# Editing a nanobody against a Deinococcus helix-turn-helix protein

Target, a helix-turn-helix domain-containing protein from Deinococcus: MKTFRPAPEDAPVMLRPSQIVKRYSLPRDRVYRAISSGELPAYDAGSPARPAFLIREAHVEAWLESLRVAPTAPRGNK

Starting nanobody, numbered sequentially: DVQLVESGGGLVQPGGSLRLSCAASGDILSFAQMGWYRQAPGKQRELVATITGIGRTYYADSVKGRFTISRDNAKNTVYLQMNSLRPEDTAVYYCNAALPGDDDGGEDYWGQGTLVTVSS

The two are predicted to dock like this:
């Protein structure tokens, strides 16, 4: 069953790399490499002096699914 | 462990050209925004030009149309082609690598600078 998140408090539409690192316990460099390689689609809302990446939450979840280690043997129920 | 090394500065007459190079010795360029800043004596350091990892460029109004920033990812190097130089372009030019910023404001790496003097 899917539960809607309340809009402003618990459900950001966009995440910053530091939020992704913190929320998903990922290495910072791995997140930035995924952005630069195109594995993780991102928007650059930066200034002339500095990039500032924004990432859709759904794209983070899809990207993490793509990193899942496949089972080495069949699972009986999944 | 990132180092940025500028080269190509020197003395040139007004109307002349110079090409600055910035070689990086780390694995930083794939996600850093690279740039050139300059500082004339008695003035604050100012942004000259920047280029993103995907090649989008920005220029200060004072150099637009005269300077061109580019990058060669295979050589891990960023260039600044400076044409139609003017005495007011005289400054120490610094290469910059700016990591993405968010809550902590990001992280910058700077070269030691290369002097450009435009004089008769």
């Amino acid at each position: 069953m899917k539960t809607f998140r309340p809009a402003p408090e618990d459900a950001p539409v966009m995440l910053r790399p530091s939020q992704i690192v913190k929320r998903y316990s990922l290495p910072r460099d791995r997140v930035y490499r995924a952005i630069s390689s195109g594995e993780l689609p991102a928007y650059d809302a930066g200034s002339p002096a500095r990039p500032a990446f924004l990432i859709r939450e759904a794209h983070v979840e899809a990207w993490l699914e793509s990193l899942r280690v496949a089972p080495t043997a069949p699972r009986g129920n999944k | 462990d990132v180092q940025l090394v500028e080269s190509g500065g020197g003395l040139v007459q007004p109307g002349g050209s110079l090409r600055l190079s910035c070689a990086a010795s780390g694995d930083i360029l794939s996600f850093a925004q690279m740039g050139w800043y300059r500082q004339a004596p008695g003035k604050q350091r100012e942004l000259v030009a920047t280029i993103t990892g995907i090649g989008r460029t920005y220029y200060a109004d004072s150099v637009k149309g005269r300077f061109t920033i580019s990058r060669d990812n295979a050589k891990n190097t960023v260039y600044l082609q400076m044409n139609s130089l003017r005495p007011e372009d005289t400054a120490v030019y610094y290469c910059n690598a700016a990591l993405p910023g968010d809550d902590d404001g990001g992280e910058d790496y700077w070269g030691q600078g290369t002097l450009v003097t435009v004089s008769s």

All structures and outcomes here are computed predictions about the binding interface, not measurements.

Step 1. Ala98Leu + Gly101Leu + Gly106Leu changes CDR3. Ala98 packs against target Arg50, Gly106 grazes it, and Gly101 shares a backbone hydrogen bond with target Pro51. The modelled interaction gets stronger, and this design becomes the reference, the best so far on which later edits build. The pose shifts: Leu98 and Leu106 lie against Arg50, Leu106 also bonds to it through its backbone and covers Pro51, and Leu101 only brushes target Arg28. Added nonpolar surface plausibly helps, though no edit is isolated.

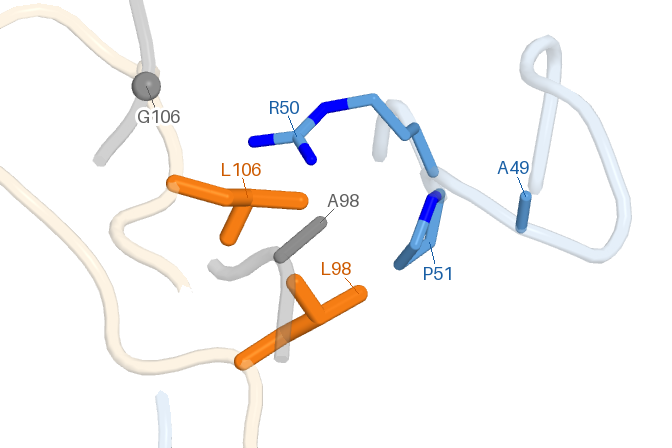
Ala98Leu and Gly106Leu beside target Arg50 and Pro51, with old side chains gray, new ones orange and target residues blue. These views use one predicted model apiece and draw its polar contacts as dashes; only those that persist from model to model count as bonds in the text.

Step 2. Leu98Val + Asp104Thr alters two CDR3 contacts. Leu98 rests on target Arg50, while Asp104 forms a salt bridge with target Arg16 and hydrogen bonds with target Ser18. The predicted loss is large, and no reliable pose emerges. Removing the carboxylate is a plausible cause, but the shorter side chain at 98 may contribute.

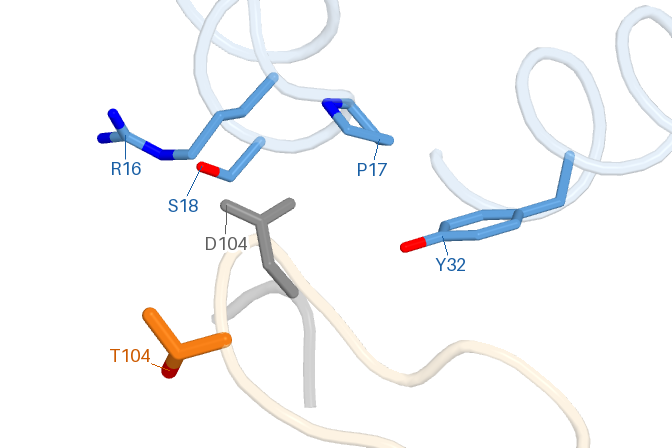
Asp104Thr, laid onto the earlier pose, near target Arg16 and Ser18.

Step 3. Ala32Val enlarges a CDR1 residue with no steady target contact. The calculation favors it, and it joins the reference. Val32 packs against target Tyr32 and Phe53. Its two extra methyl groups probably fill space beside these rings, outweighing the contacts that binder Ser30 and Phe31 give up.

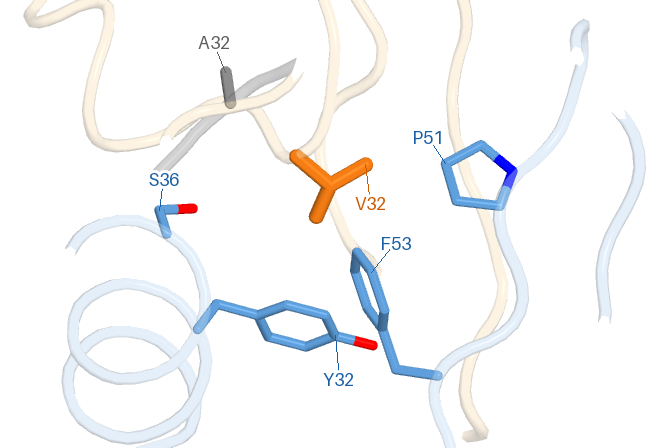
Ala32Val with target Tyr32, Pro51 and Phe53.

Step 4. Leu98Ile + Asp108Asn changes the CDR3 leucine lying on target Arg50 and Pro51 and the aspartate salt-bridged to Arg50. The prediction is essentially unchanged, so the reference stays. Ile98 makes only glancing contact and Asn108 none that persists. New packing by binder Thr52 and Ile54 on target Phe53 may compensate, and the salt bridge appears dispensable here.

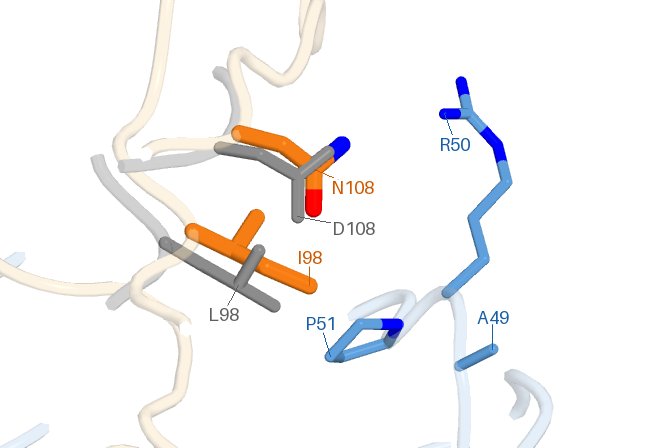
Leu98Ile and Asp108Asn near target Ala49, Arg50 and Pro51.

Step 5. Asp27Gln + Gln33Trp falls in CDR1. Asp27 has no steady partner, while Gln33 hydrogen-bonds to the backbone of target Pro48 and packs on target Pro51. The modelled interaction gets much weaker. Gln27 remains unengaged, and Trp33 keeps the packing without the bond. The bulky indole may be a poor substitute for a flexible amide, although the charge lost at 27 could also matter.

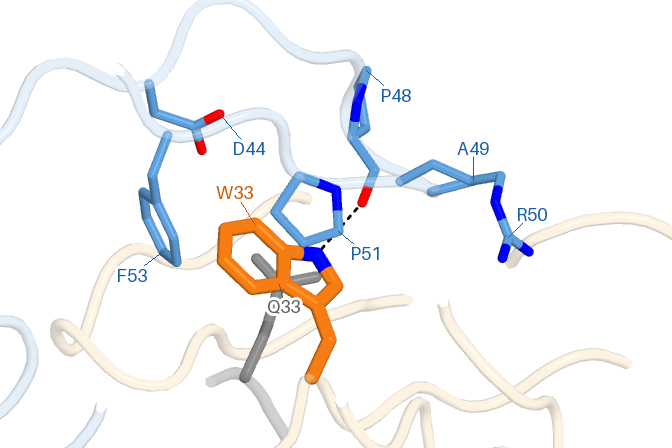
Gln33Trp beside target Pro48 and Pro51.

Step 6. Ile54Leu + Asp104Asn + Leu106Asn spans CDR2 and CDR3. Ile54 touches target Ser36 and bonds to its backbone, Asp104 holds target Arg16 and Ser18, and Leu106 holds target Arg50. A large predicted loss follows. In a shifted pose, Leu54 lies among target Ile35, Tyr43, Phe53 and their neighbours, and both asparagines disengage. Releasing two CDR3 anchors probably costs more than the new packing returns.

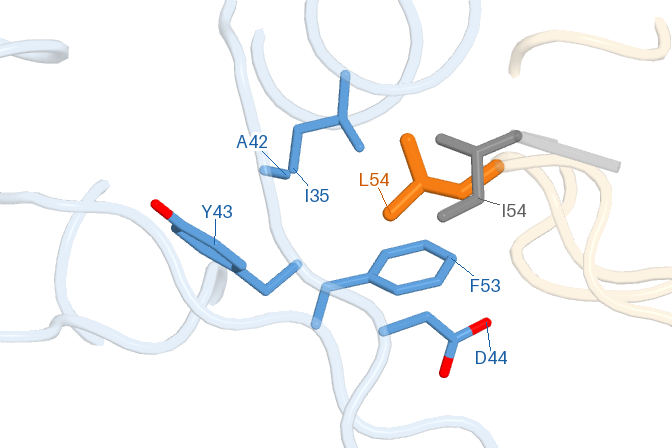
Ile54Leu, with the old binder laid onto the new pose, near target Ile35, Tyr43 and Phe53.

Step 7. Phe31Met + Gly53His replaces a CDR1 and a CDR2 residue that each skim target Ser36. The pair is strongly disfavored by the calculation. Met31 finds no lasting partner, while His53 bonds to the backbone of target Ile35 and packs on Ile35, Ser36 and Phe53. Binder Ile54 loses its backbone bond to Ser36, so a ring in place of glycine may displace CDR2, but the contacts give no clear explanation.

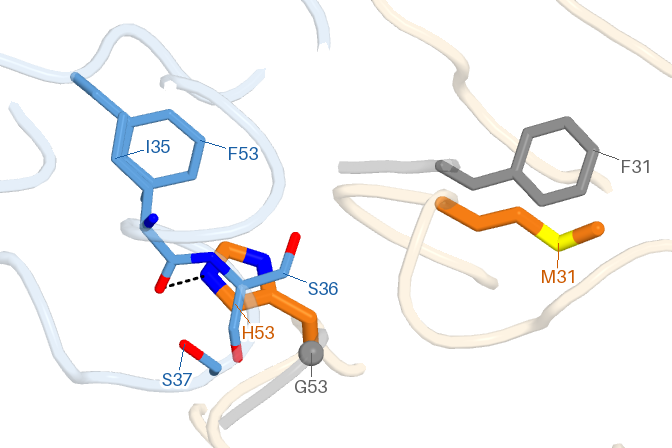
Gly53His and Phe31Met near target Ile35, Ser36 and Phe53.

Step 8. Leu29Ser puts a small polar side chain in CDR1, where leucine only brushes target Ser36. The modelled interaction holds about level, and the edit is not kept. Ser29 and binder Gly53 gain backbone bonds to Ser36 while binder Ile54 loses its own, apparently an even trade.

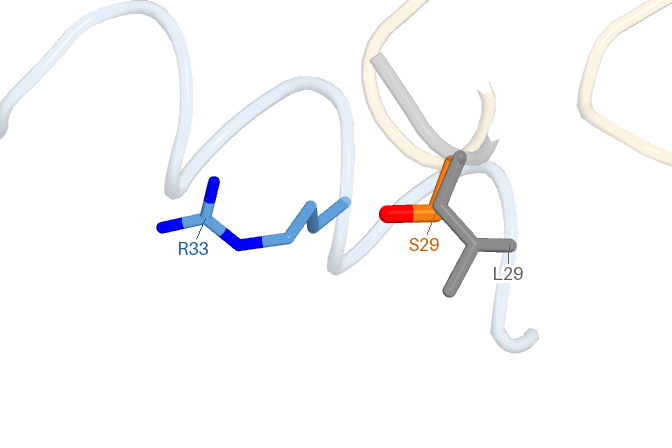
Leu29Ser near target Arg33.

Step 9. Leu98Arg + Leu101Ala replaces one CDR3 leucine packed on target Arg50 and Pro51 and another at the fringe of target Arg28. The result is a predicted loss. Arg98 trades that packing for a hydrogen bond to the backbone of target Ala49, and framework Leu47 leaves the target. Ala101 stays peripheral. A positive charge beside Arg50 seems the likelier liability.

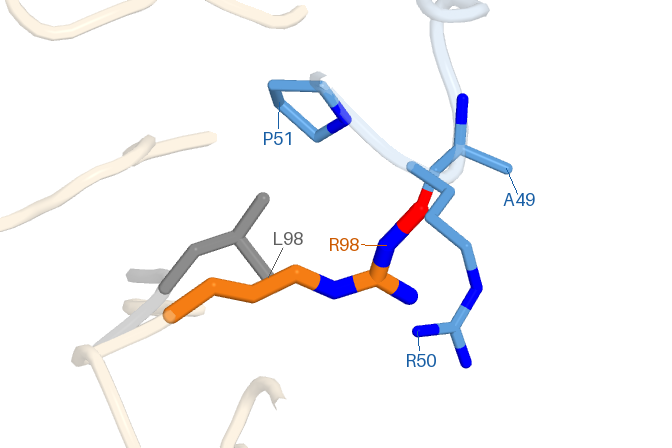
Leu98Arg beside target Ala49, Arg50 and Pro51.

Step 10. Ile54Ala trims the CDR2 residue that packs on target Ser36 and bonds to its backbone. The calculation registers no real difference, and the reference stands. Ala54 keeps the bond without the packing, suggesting that this position contributes mainly through its main chain.

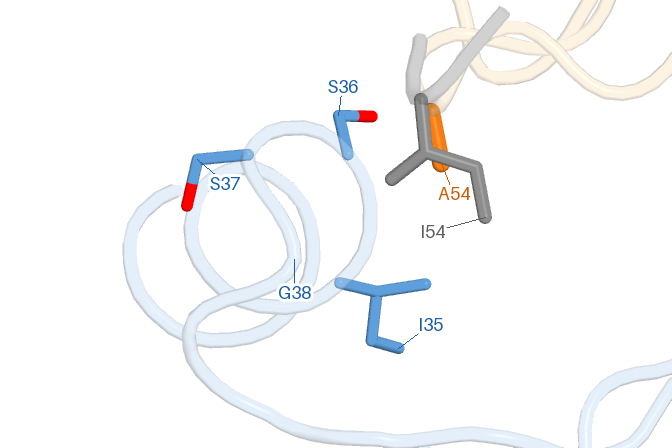
Ile54Ala beside target Ile35 and Ser36.

Step 11. Gln33Tyr + Pro100Met + Leu106Ala involves CDR1 and CDR3. Gln33 contacts target Pro48 and Pro51, Pro100 rests on target Tyr32, and Leu106 packs on and bonds to target Arg50. The modelled interaction weakens. Tyr33 nevertheless hydrogen-bonds to target Asp44 and Ser47, Met100 also reaches target Phe53, and Ala106 keeps the backbone bond. Binder Val32 leaves Tyr32 and Ala106 no longer covers Arg50, which may outweigh those additions, as may losing proline's rigidity.

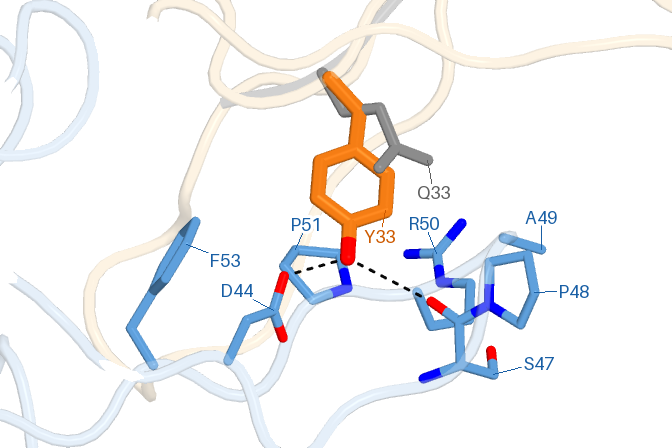
Gln33Tyr with target Asp44 and the Ser47 to Pro51 stretch.

Step 12. Ile54Leu + Leu98Glu changes the CDR2 contact with target Ser36 and the CDR3 packing on target Arg50 and Pro51. The calculation heavily disfavors the combination. Leu54 again lies by target Ile35 and Phe53, without the Ser36 bond. Glu98 forms no salt bridge, and binder Leu106 and Asp108 lose their bonds to Arg50. Either edit could be responsible, since both disturb existing contacts.

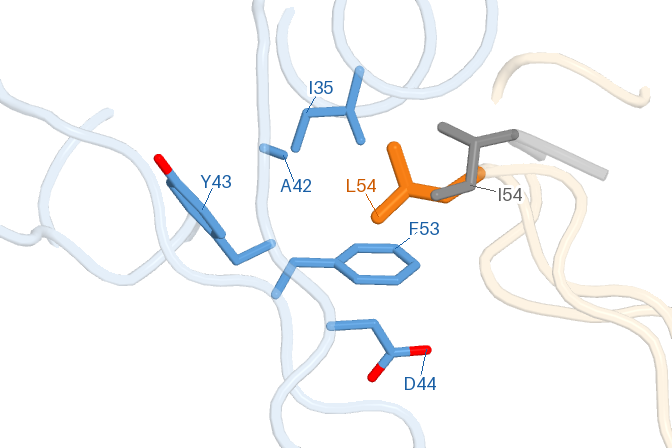
Ile54Leu, with the old binder laid onto the new pose, near target Ile35, Asp44 and Phe53.

Step 13. Leu29Glu + Phe31Thr + Asp104Trp replaces two CDR1 residues grazing target Ser36 and the CDR3 aspartate that holds target Arg16 and Ser18. Predicted binding falls sharply. Glu29 makes a backbone bond to Ser36, Thr31 is unengaged, and Trp104 merely leans on Arg16. Binder Asp102 also loses its salt bridge to target Arg28. The missing charge pairs probably account for much of the loss.

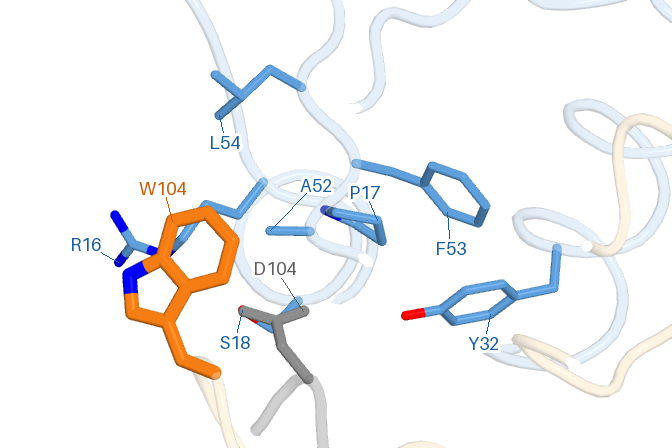
Asp104Trp near target Arg16, Pro17 and Ser18.

Step 14. Asp27Phe + Tyr58Ala changes an unengaged CDR1 aspartate and the CDR2 tyrosine packed on target Pro48. The modelled interaction is far weaker, with no dependable pose. Aromatic rings pack well against proline, so removing this one may be costly, but an effect of Phe27 cannot be excluded.

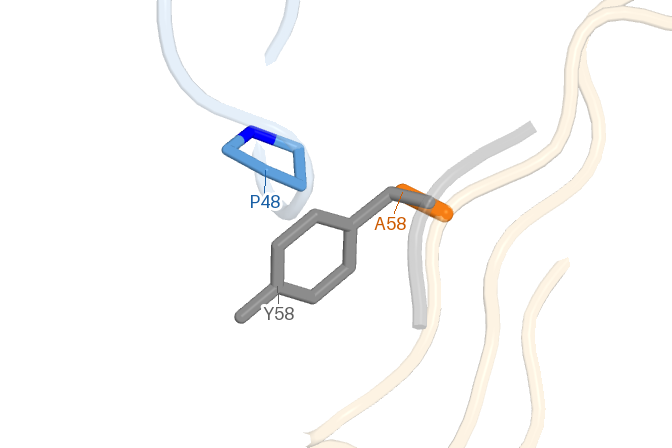
Tyr58Ala beside target Pro48.

Step 15. Val32Leu + Leu98Ala enlarges the CDR1 residue on target Tyr32 and Phe53 and shrinks the CDR3 residue on target Arg50 and Pro51. This brings a large predicted loss. The pose moves, Leu32 adds Pro51 to its contacts, and Ala98 disengages. Binder Gln33 loses its bond to target Pro48, and binder Leu47 its packing there. Redistributing bulk may tip the nanobody away from this target loop.

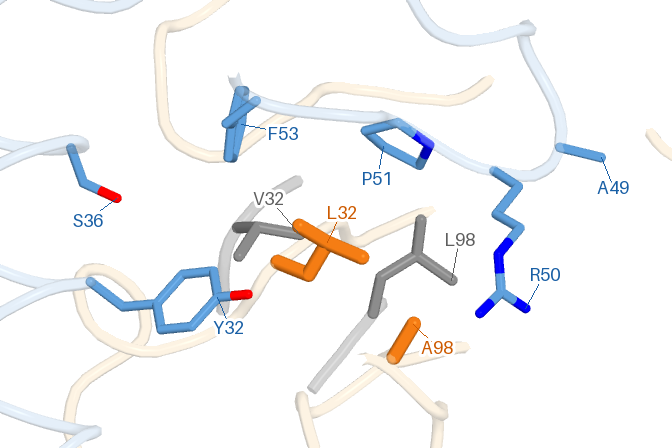
Val32Leu and Leu98Ala with target Tyr32, Arg50, Pro51 and Phe53.

Step 16. Leu29Ile + Leu101Ala changes two marginal contacts, with target Ser36 in CDR1 and target Arg28 in CDR3. There is a predicted gain, and both edits enter the reference. Ile29 packs on target Arg33, Ser36 and Ser37 and bonds to Ser36 through its backbone, while Ala101 makes a backbone bond to Arg28. Binder Ser30 and Phe31 gain hydrogen bonds too. Isoleucine's branched shape may seat CDR1 against this helix, though the two edits cannot be separated.

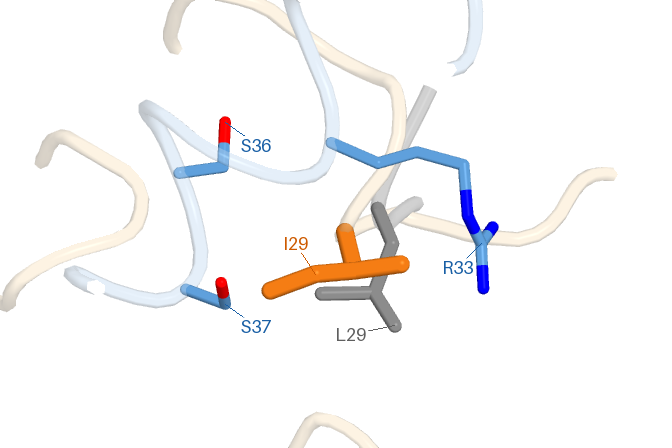
Leu29Ile beside target Arg33, Ser36 and Ser37.

Step 17. Asp27Glu + Pro100Phe + Ala101Glu alters Asp27 in CDR1, now salt-bridged to target Arg33, and two CDR3 residues: Pro100, on target Arg28 and Tyr32, and Ala101, bonded to Arg28. The calculation strongly disfavors the set. Neither glutamate pairs with an arginine, Phe100 reaches target Pro17, Tyr32 and Phe53, and binder Ile29 loses Ser36 on the target. The longer side chains probably spoil a close fit along the helix.

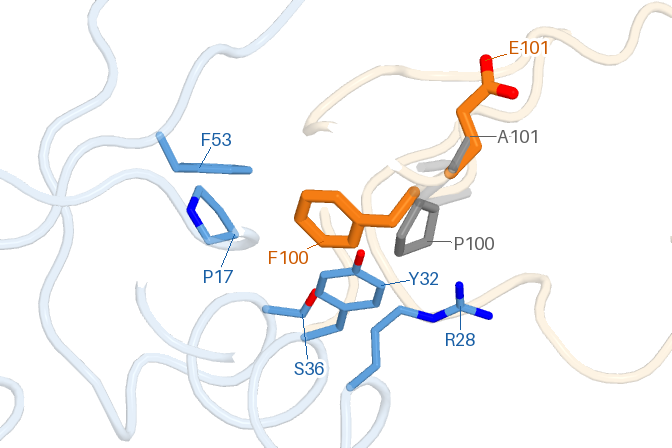
Pro100Phe and Ala101Glu near target Pro17, Arg28, Tyr32 and Phe53.

Step 18. Tyr58Phe + Asp104Tyr changes the CDR2 ring on target Pro48 and the CDR3 partner of target Arg16 and Ser18. The modelled interaction weakens greatly. Phe58 preserves the packing, whereas Tyr104 touches Arg16 with no salt bridge or Ser18 bonds. That points to position 104, although some CDR1 contacts also disappear.

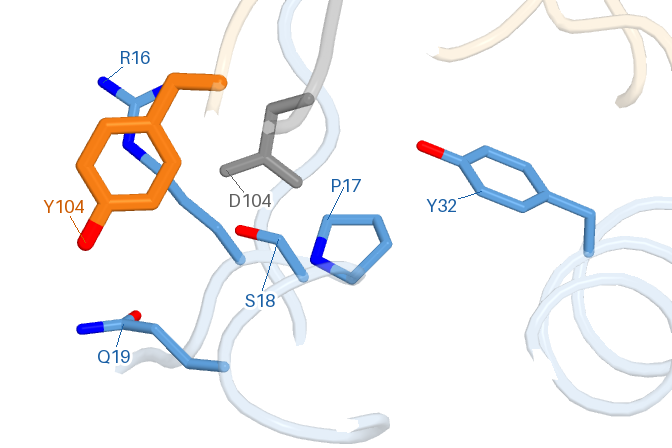
Asp104Tyr near target Arg16 and Ser18.

Step 19. Pro100Glu + Asp108Tyr replaces the CDR3 proline on target Arg28 and Tyr32 and the aspartate paired with target Arg50. The predicted loss is large, and the pose is uncertain. Step 4 tolerated losing that salt bridge, so a charge in place of proline, or tyrosine's bulk, is the likelier cause.

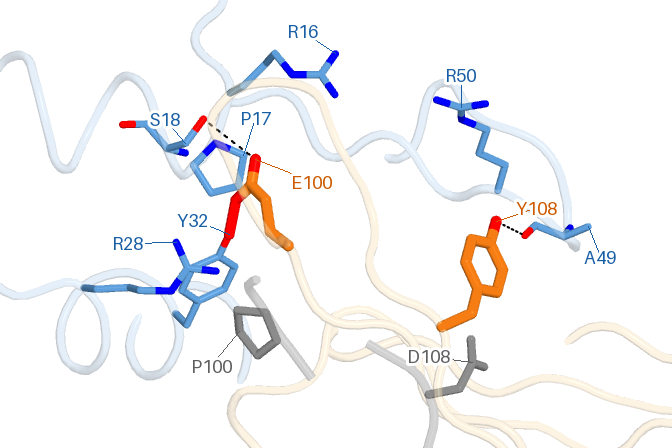
Pro100Glu and Asp108Tyr near target Arg28, Tyr32 and Arg50.

The best design is the reference from step 16, carrying Leu29Ile + Ala32Val + Ala98Leu + Gly101Ala + Gly106Leu. Its interface is confidently modelled, and its predicted interaction is far stronger than the starting design's.

Final sequence: DVQLVESGGGLVQPGGSLRLSCAASGDIISFVQMGWYRQAPGKQRELVATITGIGRTYYADSVKGRFTISRDNAKNTVYLQMNSLRPEDTAVYYCNALLPADDDGLEDYWGQGTLVTVSS

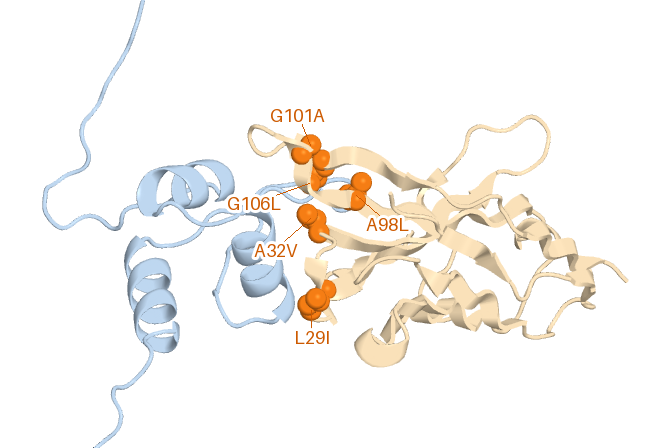
The final complex, with the target pale blue, the binder pale orange and side chains that differ from the start as orange spheres.

Against this target, the predictions favor medium-sized nonpolar side chains: binder Val32 on target Tyr32 and Phe53, Ile29 along target Arg33, Ser36 and Ser37, and Leu98 and Leu106 over target Arg50 and Pro51. They also favor keeping binder Asp104 opposite target Arg16 and Ser18, since every design replacing it fares much worse, though always with other edits. Binder Asp27, Asp102 and Asp108 pair with further target arginines.

Binder Gln33, Pro100 and a ring at 58 appear worth retaining, while 54 tolerates alanine and 101 can be small. Combinations with a charge at 98, leucine at 54, or bulky rings at 33, 53 or 100 are disfavored, and new contacts do not reliably repay the loss of established ones.